Side-chain swaps in a nanobody against a Comamonadaceae TIR domain-containing protein

The surface this nanobody covers is a mostly helical patch, edged by loops, on a TIR domain-containing protein from Comamonadaceae. It mixes exposed methionine and tryptophan side chains with arginines, histidines and other polar residues.

Target sequence, possibly one domain of the full protein: MQTEDDPRIQLPEGSFDGRHAFDVHLRSAFAAAAQQNWREFVWSDPDFSDWPLGERSVIDALQAWASAGRQLVMVAQRFDVFEREHARFVHWRRMWGHIIDCRVCNGPGMPQVPSAIWTPSWFLHRIDIEHVRGVCGASPESRRAVRERIDECLRHAKPGFPTSTLGL

Starting nanobody: QVQLQESGGGLVQAGGSLRLSCAASGYTFSIVIMGWYRQAPGKEREFVAAISSNGNTYYADSVKGRFTISRDNAKNTVYLQMNSLKPEDTAVYYCAALALISDEYTLYWGQGTQVTVSS

This is the structural model for those sequences.
């Protein structure tokens, strides 16, 4: 047999254009998180409305990561679509509230929340949300630049989207 | 569906120990993580400890080094060994399990067991 398939997920590098590429890149990142043992996972988007967070395979990948991972930070302008659009994520997150920190950055004078992912080894930055275009890769300079834009929002962000357990 | 039954709560002096048990029944092979939350009067329920199906453990900072979570797969039971107990550990302790049944994640709760730590 030639070699068994390499189980390591190869993350894309370069520009991307369009819904399909964006969706594939996000699913790849979620699948890679546990495999690459990311200690920190940082997500940023105005509302995450078009992220594939309702898909069973995505939540399974996040479960595998959370079992070995350390922290997810999410920053948005609002989280109001999650209950309707991302119900699986909302329900799954209830056991993981101790490692998932959701922050809201909105209001007058606040920086714009970028559409992006940062990881210790990879980034994605959707620069044009309307046409679904951006860049992704592993360059330390680019990862640092993306992280700095997200951190600007986090400096001003407030806690949001609590993982309430009042459902007794 | 999954049912959870806690036991092992009670009254103990500060510095003492208790061991909580949570026995799971029903669709137990669907459980992806089990753990413990606690709720003191007038406070929100807070995370204490959890153990995933692959054996990784997680602890709230307030209990690290004092509490140990473990699992006996043959009995479908999770244990919380609580050492060096403090009055601020007084609460109702709830077992929780996250299960994947029929393509949906569902969070199940036990009925709770009271732990009271006297000074």
């Amino acid at each position: 047999m030639q070699t068994e398939d390499d189980p390591r997920i190869q993350l894309p590098e370069g520009s991307f254009d369009g819904r399909h590429a964006f969706d594939v890149h996000l699913r790849s990142a979620f699948a890679a998180a546990a495999q690459q043992n990311w200690r920190e996972f940082v997500w940023s988007d105005p509302d995450f409305s078009d992220w594939p967070l309702g898909e069973r395979s995505v939540i399974d990948a996040l479960q595998a990561w959370a079992s070995a991972g350390r922290q997810l930070v999410m920053v948005a302008q609002r989280f109001d679509v999650f209950e309707r659009e991302h119900a699986r994520f909302v329900h799954w997150r209830r056991m993981w509230g101790h490692i998932i920190d959701c922050r809201v950055c909105n209001g007058p004078g606040m920086p714009q929340v970028p559409s992006a992912i940062w990881t210790p080894s990879w980034f994605l930055h959707r620069i044009d949300i309307e046409h679904v275009r951006g860049v992704c890769g592993a360059s330390p300079e680019s990862r640092r630049a993306v992280r700095e834009r997200i951190d600007e929002c986090l400096r001003h962000a407030k806690p949001g989207f609590p993982t309430s357990t009042l459902g007794l | 569906q999954v049912q959870l039954q806690e036991s092992g709560g009670g009254l103990v002096q500060a510095g003492g120990s208790l061991r909580l048990s949570c026995a799971a029944s029903g669709y137990t092979f669907s459980i992806v993580i089990m753990g413990w939350y606690r709720q003191a009067p007038g406070k929100e329920r807070e995370f204490v400890a959890a153990i995933s199906s692959n054996g990784n453990t997680y602890y709230a900072d307030s209990v690290k080094g004092r509490f140990t979570i473990s699992r006996d797969n043959a009995k479908n039971t999770v244990y919380l060994q609580m050492n060096s107990l403090k009055p601020e550990d007084t609460a109702v302790y709830y077992c929780a399990a996250l299960a994947l049944i029929s393509d949906e994640y569902t969070l199940y709760w036990g009925q709770g067991t009271q732990v009271t730590v006297s000074s």

All structures here are modelled and all outcomes come from scoring those models, so nothing is measured. Numbering runs sequentially along each chain, with no antibody scheme. Target residues are labelled as such, and all others belong to the nanobody. Each mutant is built on and compared with the working design, meaning the best sequence so far.

1. I33M/E104D. In CDR1, I33 rests against target M95 and W96, while E104 in CDR3 only grazes target R88. The pair is predicted to improve binding greatly and becomes the working design. M33 keeps the same hydrophobic partners, D104 hydrogen-bonds to target H91, and Y105 picks up target Q63, among other shifts. Flexible methionine may fit the patch more closely, and the shorter acid may sit better beside the histidine, but neither swap can be credited alone.

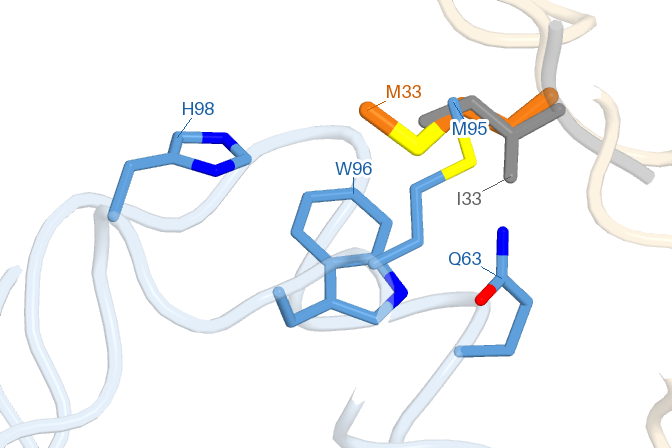
I33M beside target Q63, M95, W96 and H98, with the old side chain gray, the new one orange and target residues blue. In every panel, a dashed line is a polar contact in that particular model; a bond that most other predictions lack is treated as absent in the text.

2. S52M. This small CDR2 residue lies against target S67. The mutant is predicted to bind worse, so serine stays. M52 only brushes target Q63 and S67, while V32, N56 and Y58 each lose a contact. The longer side chain probably lacks room and nudges its neighbors off the surface.

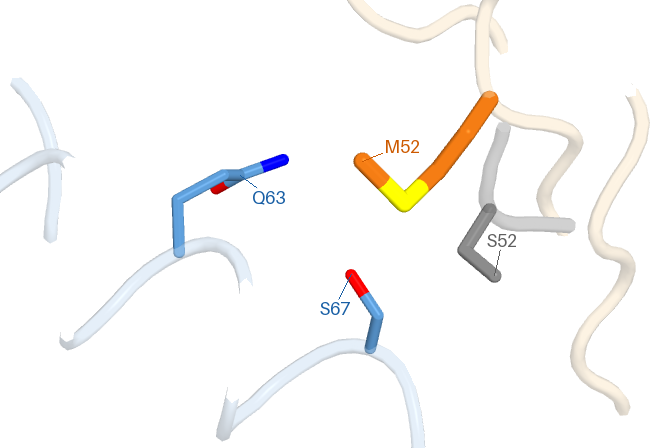
S52M with target Q63 and S67.

3. N54S/L98V. N54 in CDR2 skims target S67, and L98 in CDR3 presses against target M95. This mutant is far inferior by the score and is dropped. It has no reliable modelled placement, so there are no new contacts to read. Valine may be too short to reach the target methionine, though the effect of N54S cannot be separated out.

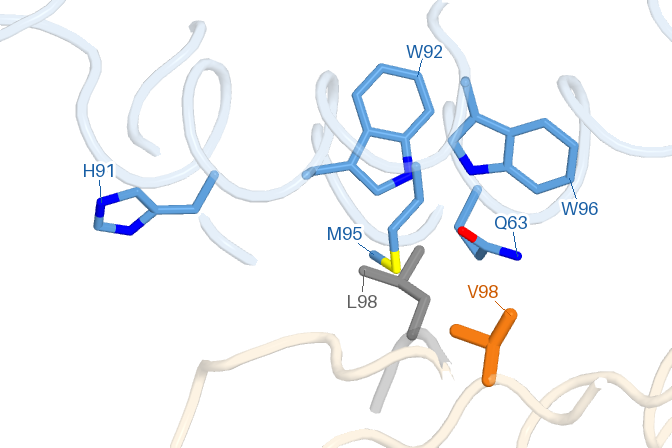
L98V with target Q63, H91, W92, M95 and W96.

4. S102G. S102 sits in CDR3 and makes no lasting contact with the target. The swap is predicted to be deleterious and is not kept. G102 gains a backbone hydrogen bond to target R56, while D104 trades its hydrogen bond to target H91 for a salt bridge with target R88. Glycine may loosen the loop at a cost that the new bonds do not repay.

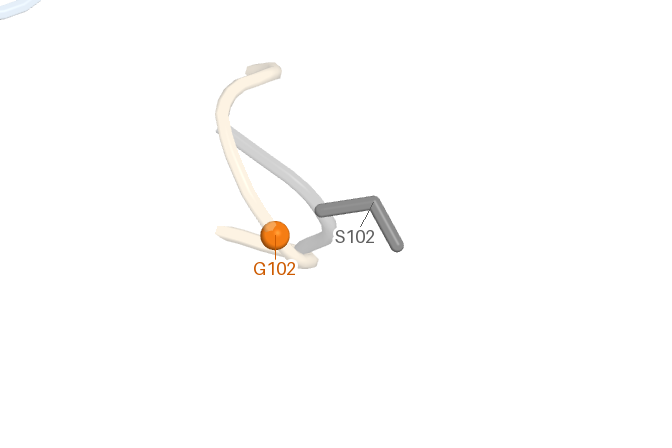
S102G, with no target residue close enough to draw.

5. Y58E. This CDR2 tyrosine hydrogen-bonds to the backbone of target A66 and S67 and lies against target S67, W96 and H98. The swap is predicted to be beneficial and joins the working design. E58 touches target G69 and hydrogen-bonds to target H98, and framework Y37 regains a contact with target M95 that was lost in the first mutant. A direct polar bond to the histidine apparently suits this spot better than broad aromatic contact.

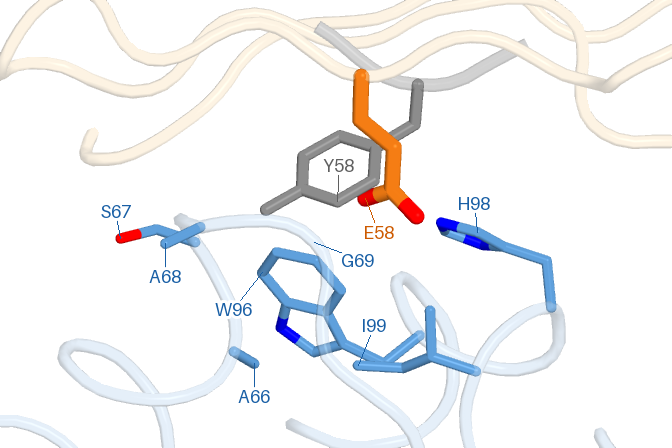
Y58E among target A66, S67, G69, W96 and H98.

6. S102G, now with E58 present. S102 still has no steady partner on the target. The swap is again predicted to impair binding, and serine remains. The backbone bond to target R56 reappears and D104 switches from target H91 to R88 as before. This time D103 also loses its salt bridge with target R88 and its close fit against target R56. The repeat suggests that serine helps position the two acids that follow it.

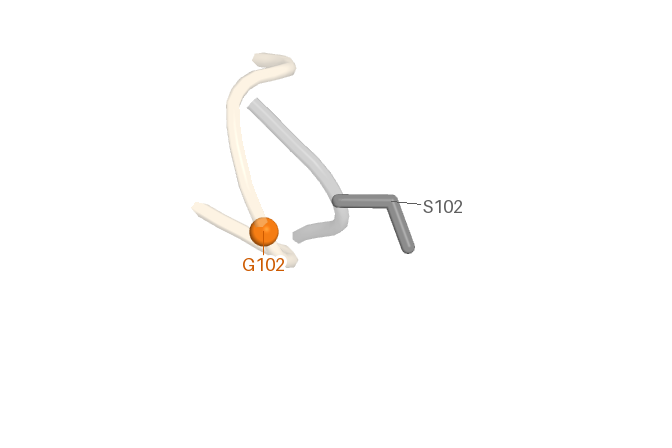
S102G in the E58 background, with no target residue near enough to show.

7. M34T. M34 in CDR1 has only marginal contact with target M95. The swap is predicted to be neutral, leaving the working design unchanged. T34 is just as marginal, which fits a position that usually points into the nanobody's own core.

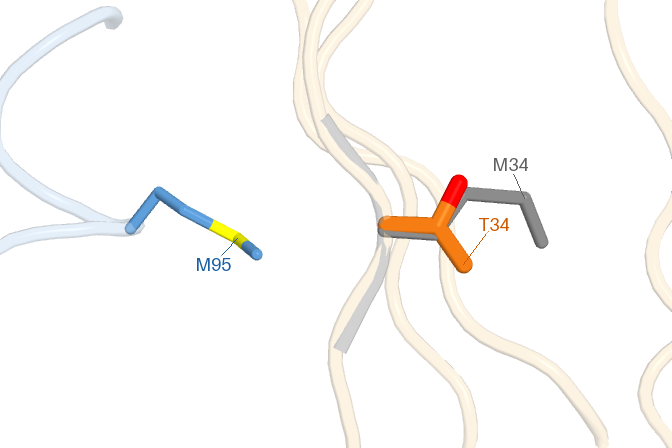
M34T near target M95.

8. L100Y. This CDR3 leucine leans on target R56. The mutant is inferior by the score, so leucine is retained. Y100 still meets that arginine, but D103 loses both its salt bridge and its packing there, and Y105 exchanges target Q63 for target H91. The larger ring likely disturbs the charge pair next door.

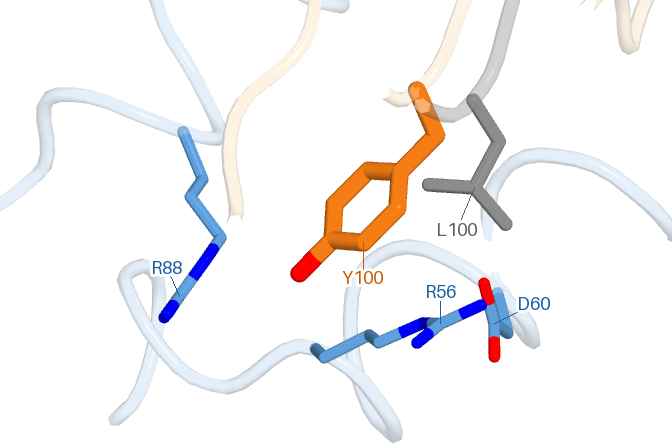
L100Y with target R56, D60 and R88.

9. D103Y. D103 in CDR3 forms salt bridges with target R56 and R88, lying against the first and making a backbone hydrogen bond to the second. The mutant is predicted to bind far worse and is discarded. The nanobody adopts a different pose, with Y103 against target I127, D128, R133 and G134 and hydrogen-bonded to that aspartate. Removing the negative charge between two arginines plausibly takes away an anchor of the original pose.

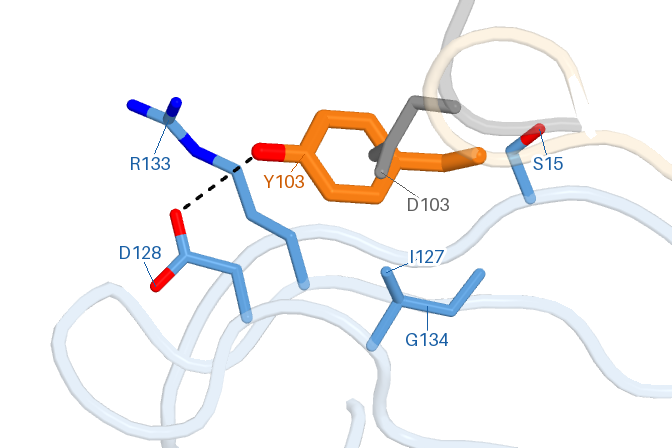
D103Y with target I127, D128, R133 and G134, the old binder laid onto the mutant's pose.

10. E58Q. E58 contacts target G69 and hydrogen-bonds to target H98. The mutant is predicted to bind better and becomes the working design. Q58 keeps the histidine bond and adds one to the backbone of target A66, while framework R45 engages target T165. Glutamine has about the reach of glutamate but can donate hydrogen bonds as well as accept them, which probably lets it serve both partners.

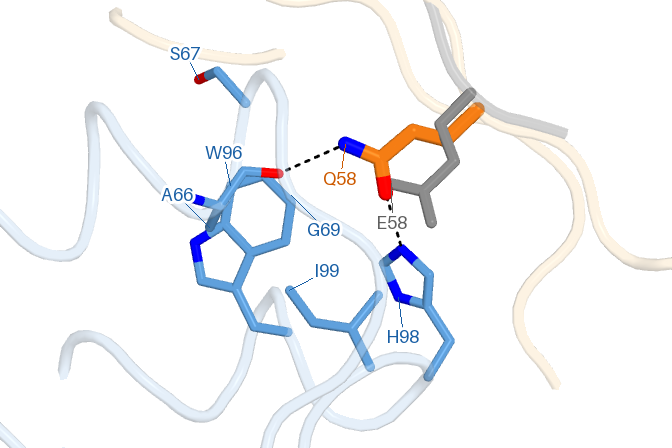
E58Q among target A66, S67, G69, W96 and H98.

11. N56D. N56 in CDR2 lightly brushes target S67 and A68. Predicted binding is about the same, and asparagine stays. D56 remains on the fringe, although M33 gains contact with target S67 and R45 with target L168. The added charge seems too loosely engaged to matter.

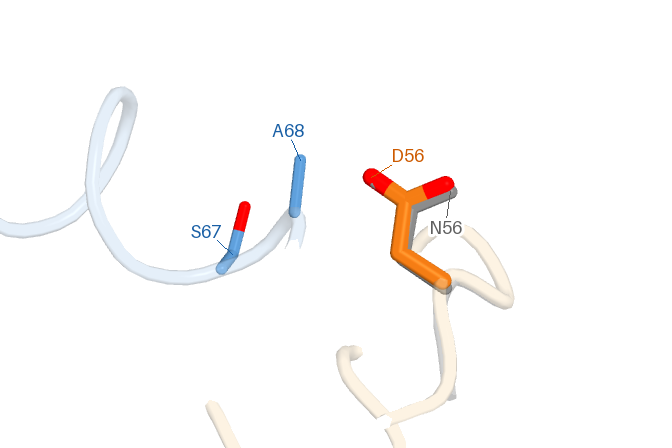
N56D beside target S67 and A68.

12. F29S. F29 in CDR1 has no persistent contact with the target. The mutant is roughly level by the score and is not carried forward. S29 finds no partner either, while A96 gains contact with target M95 and R45 lets go of target T165. The ring appears dispensable for the modelled interface, though it could still matter for folding.

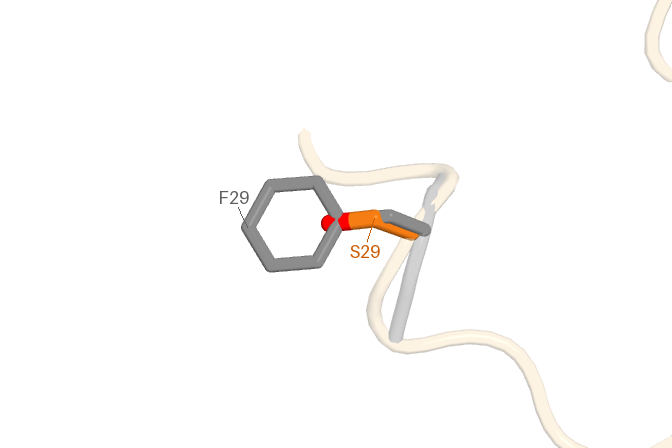
F29S, with no target residue within drawing range.

13. V32E/D103W. V32 in CDR1 sits against target Q63, and D103 bridges target R56 and R88. The pair is predicted to be strongly deleterious and is rejected. E32 hardly reaches the glutamine, and W103 lies on target R56 with neither salt bridge. L100 loses target R56, and D104 turns from target H91 to R88. Losing the aspartate is a likely cause, given D103Y, but V32E may contribute too.

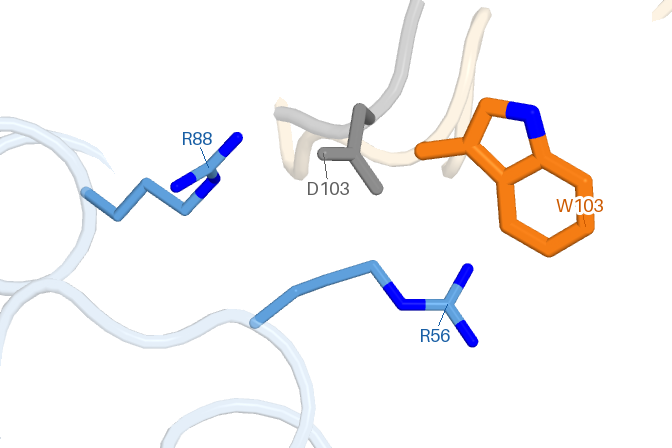
D103W with target R56 and R88.

14. D104T. D104 rests against target H91 and hydrogen-bonds to it. The swap is predicted to be neutral, so the working design keeps aspartate. T104 holds the contact without the hydrogen bond, R45 loses target T165, and D103 sits less closely on target R56. Neither the charge nor the bond at 104 looks essential, and a compact side chain beside the histidine may be enough.

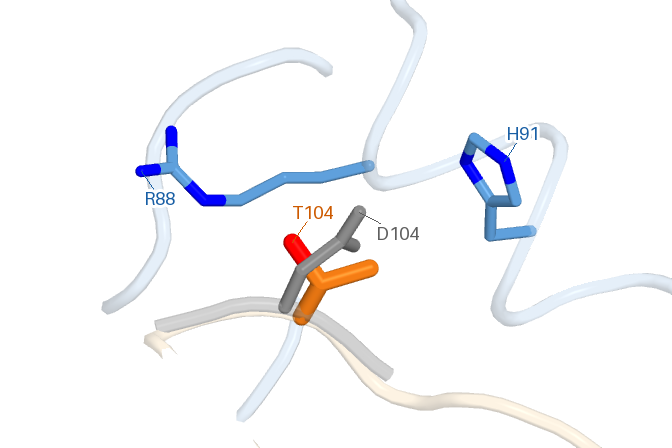
D104T with target R88 and H91.

15. Y105Q. This CDR3 tyrosine nestles among target I59, Q63 and W92 and hydrogen-bonds to target D60. The swap is predicted to impair binding severely, and tyrosine stays. No dependable pose emerges for the mutant. Glutamine can still form hydrogen bonds, but it presumably cannot replace the broad ring against the isoleucine and tryptophan.

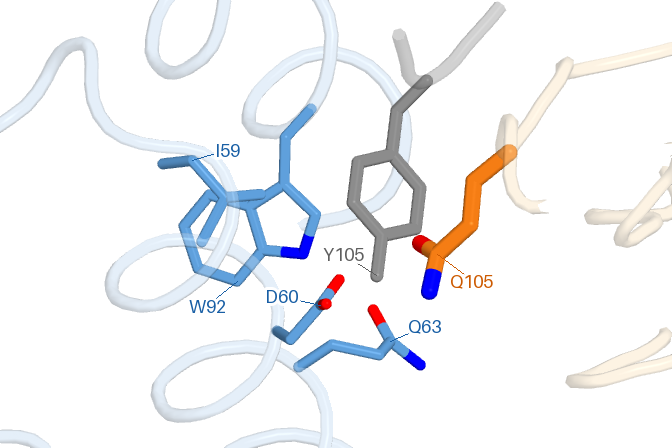
Y105Q with target I59, D60, Q63 and W92.

The best design overall is mutant 10, which carries I33M/Y58Q/E104D relative to the start. It is predicted to bind far better than the starting nanobody, and its interface is modelled with confidence.

Final sequence: QVQLQESGGGLVQAGGSLRLSCAASGYTFSIVMMGWYRQAPGKEREFVAAISSNGNTQYADSVKGRFTISRDNAKNTVYLQMNSLKPEDTAVYYCAALALISDDYTLYWGQGTQVTVSS

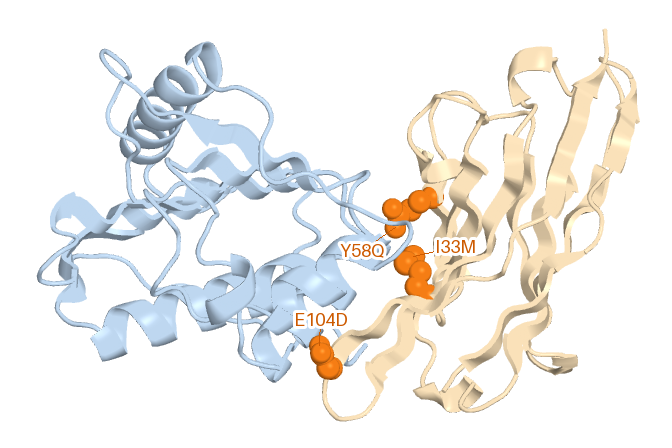
The whole final complex, with the target pale blue, the nanobody pale orange and the side chains that differ from the start as orange spheres.

For this target, the predictions favor a CDR3 with an aspartate at 103 bridging target R56 and R88, and a tyrosine at 105 covering target I59, Q63 and W92 while bonding to target D60. Around these, they favor leucine at 100, serine at 102 and a compact residue such as aspartate or threonine at 104. In the final model, target M95 is surrounded by the largely hydrophobic side chains of M33, Y37, L98 and L107, although their separate contributions are untested. At 58, the preference is for a polar side chain that bonds to target H98, with glutamine ahead of glutamate and both ahead of tyrosine.

The predictions argue against extra bulk at 52 or 100, glycine at 102, an aromatic in place of the acid at 103, loss of the ring at 105, and the N54S/L98V pair. The swaps tried at the peripheral positions 29, 34 and 56 make little predicted difference.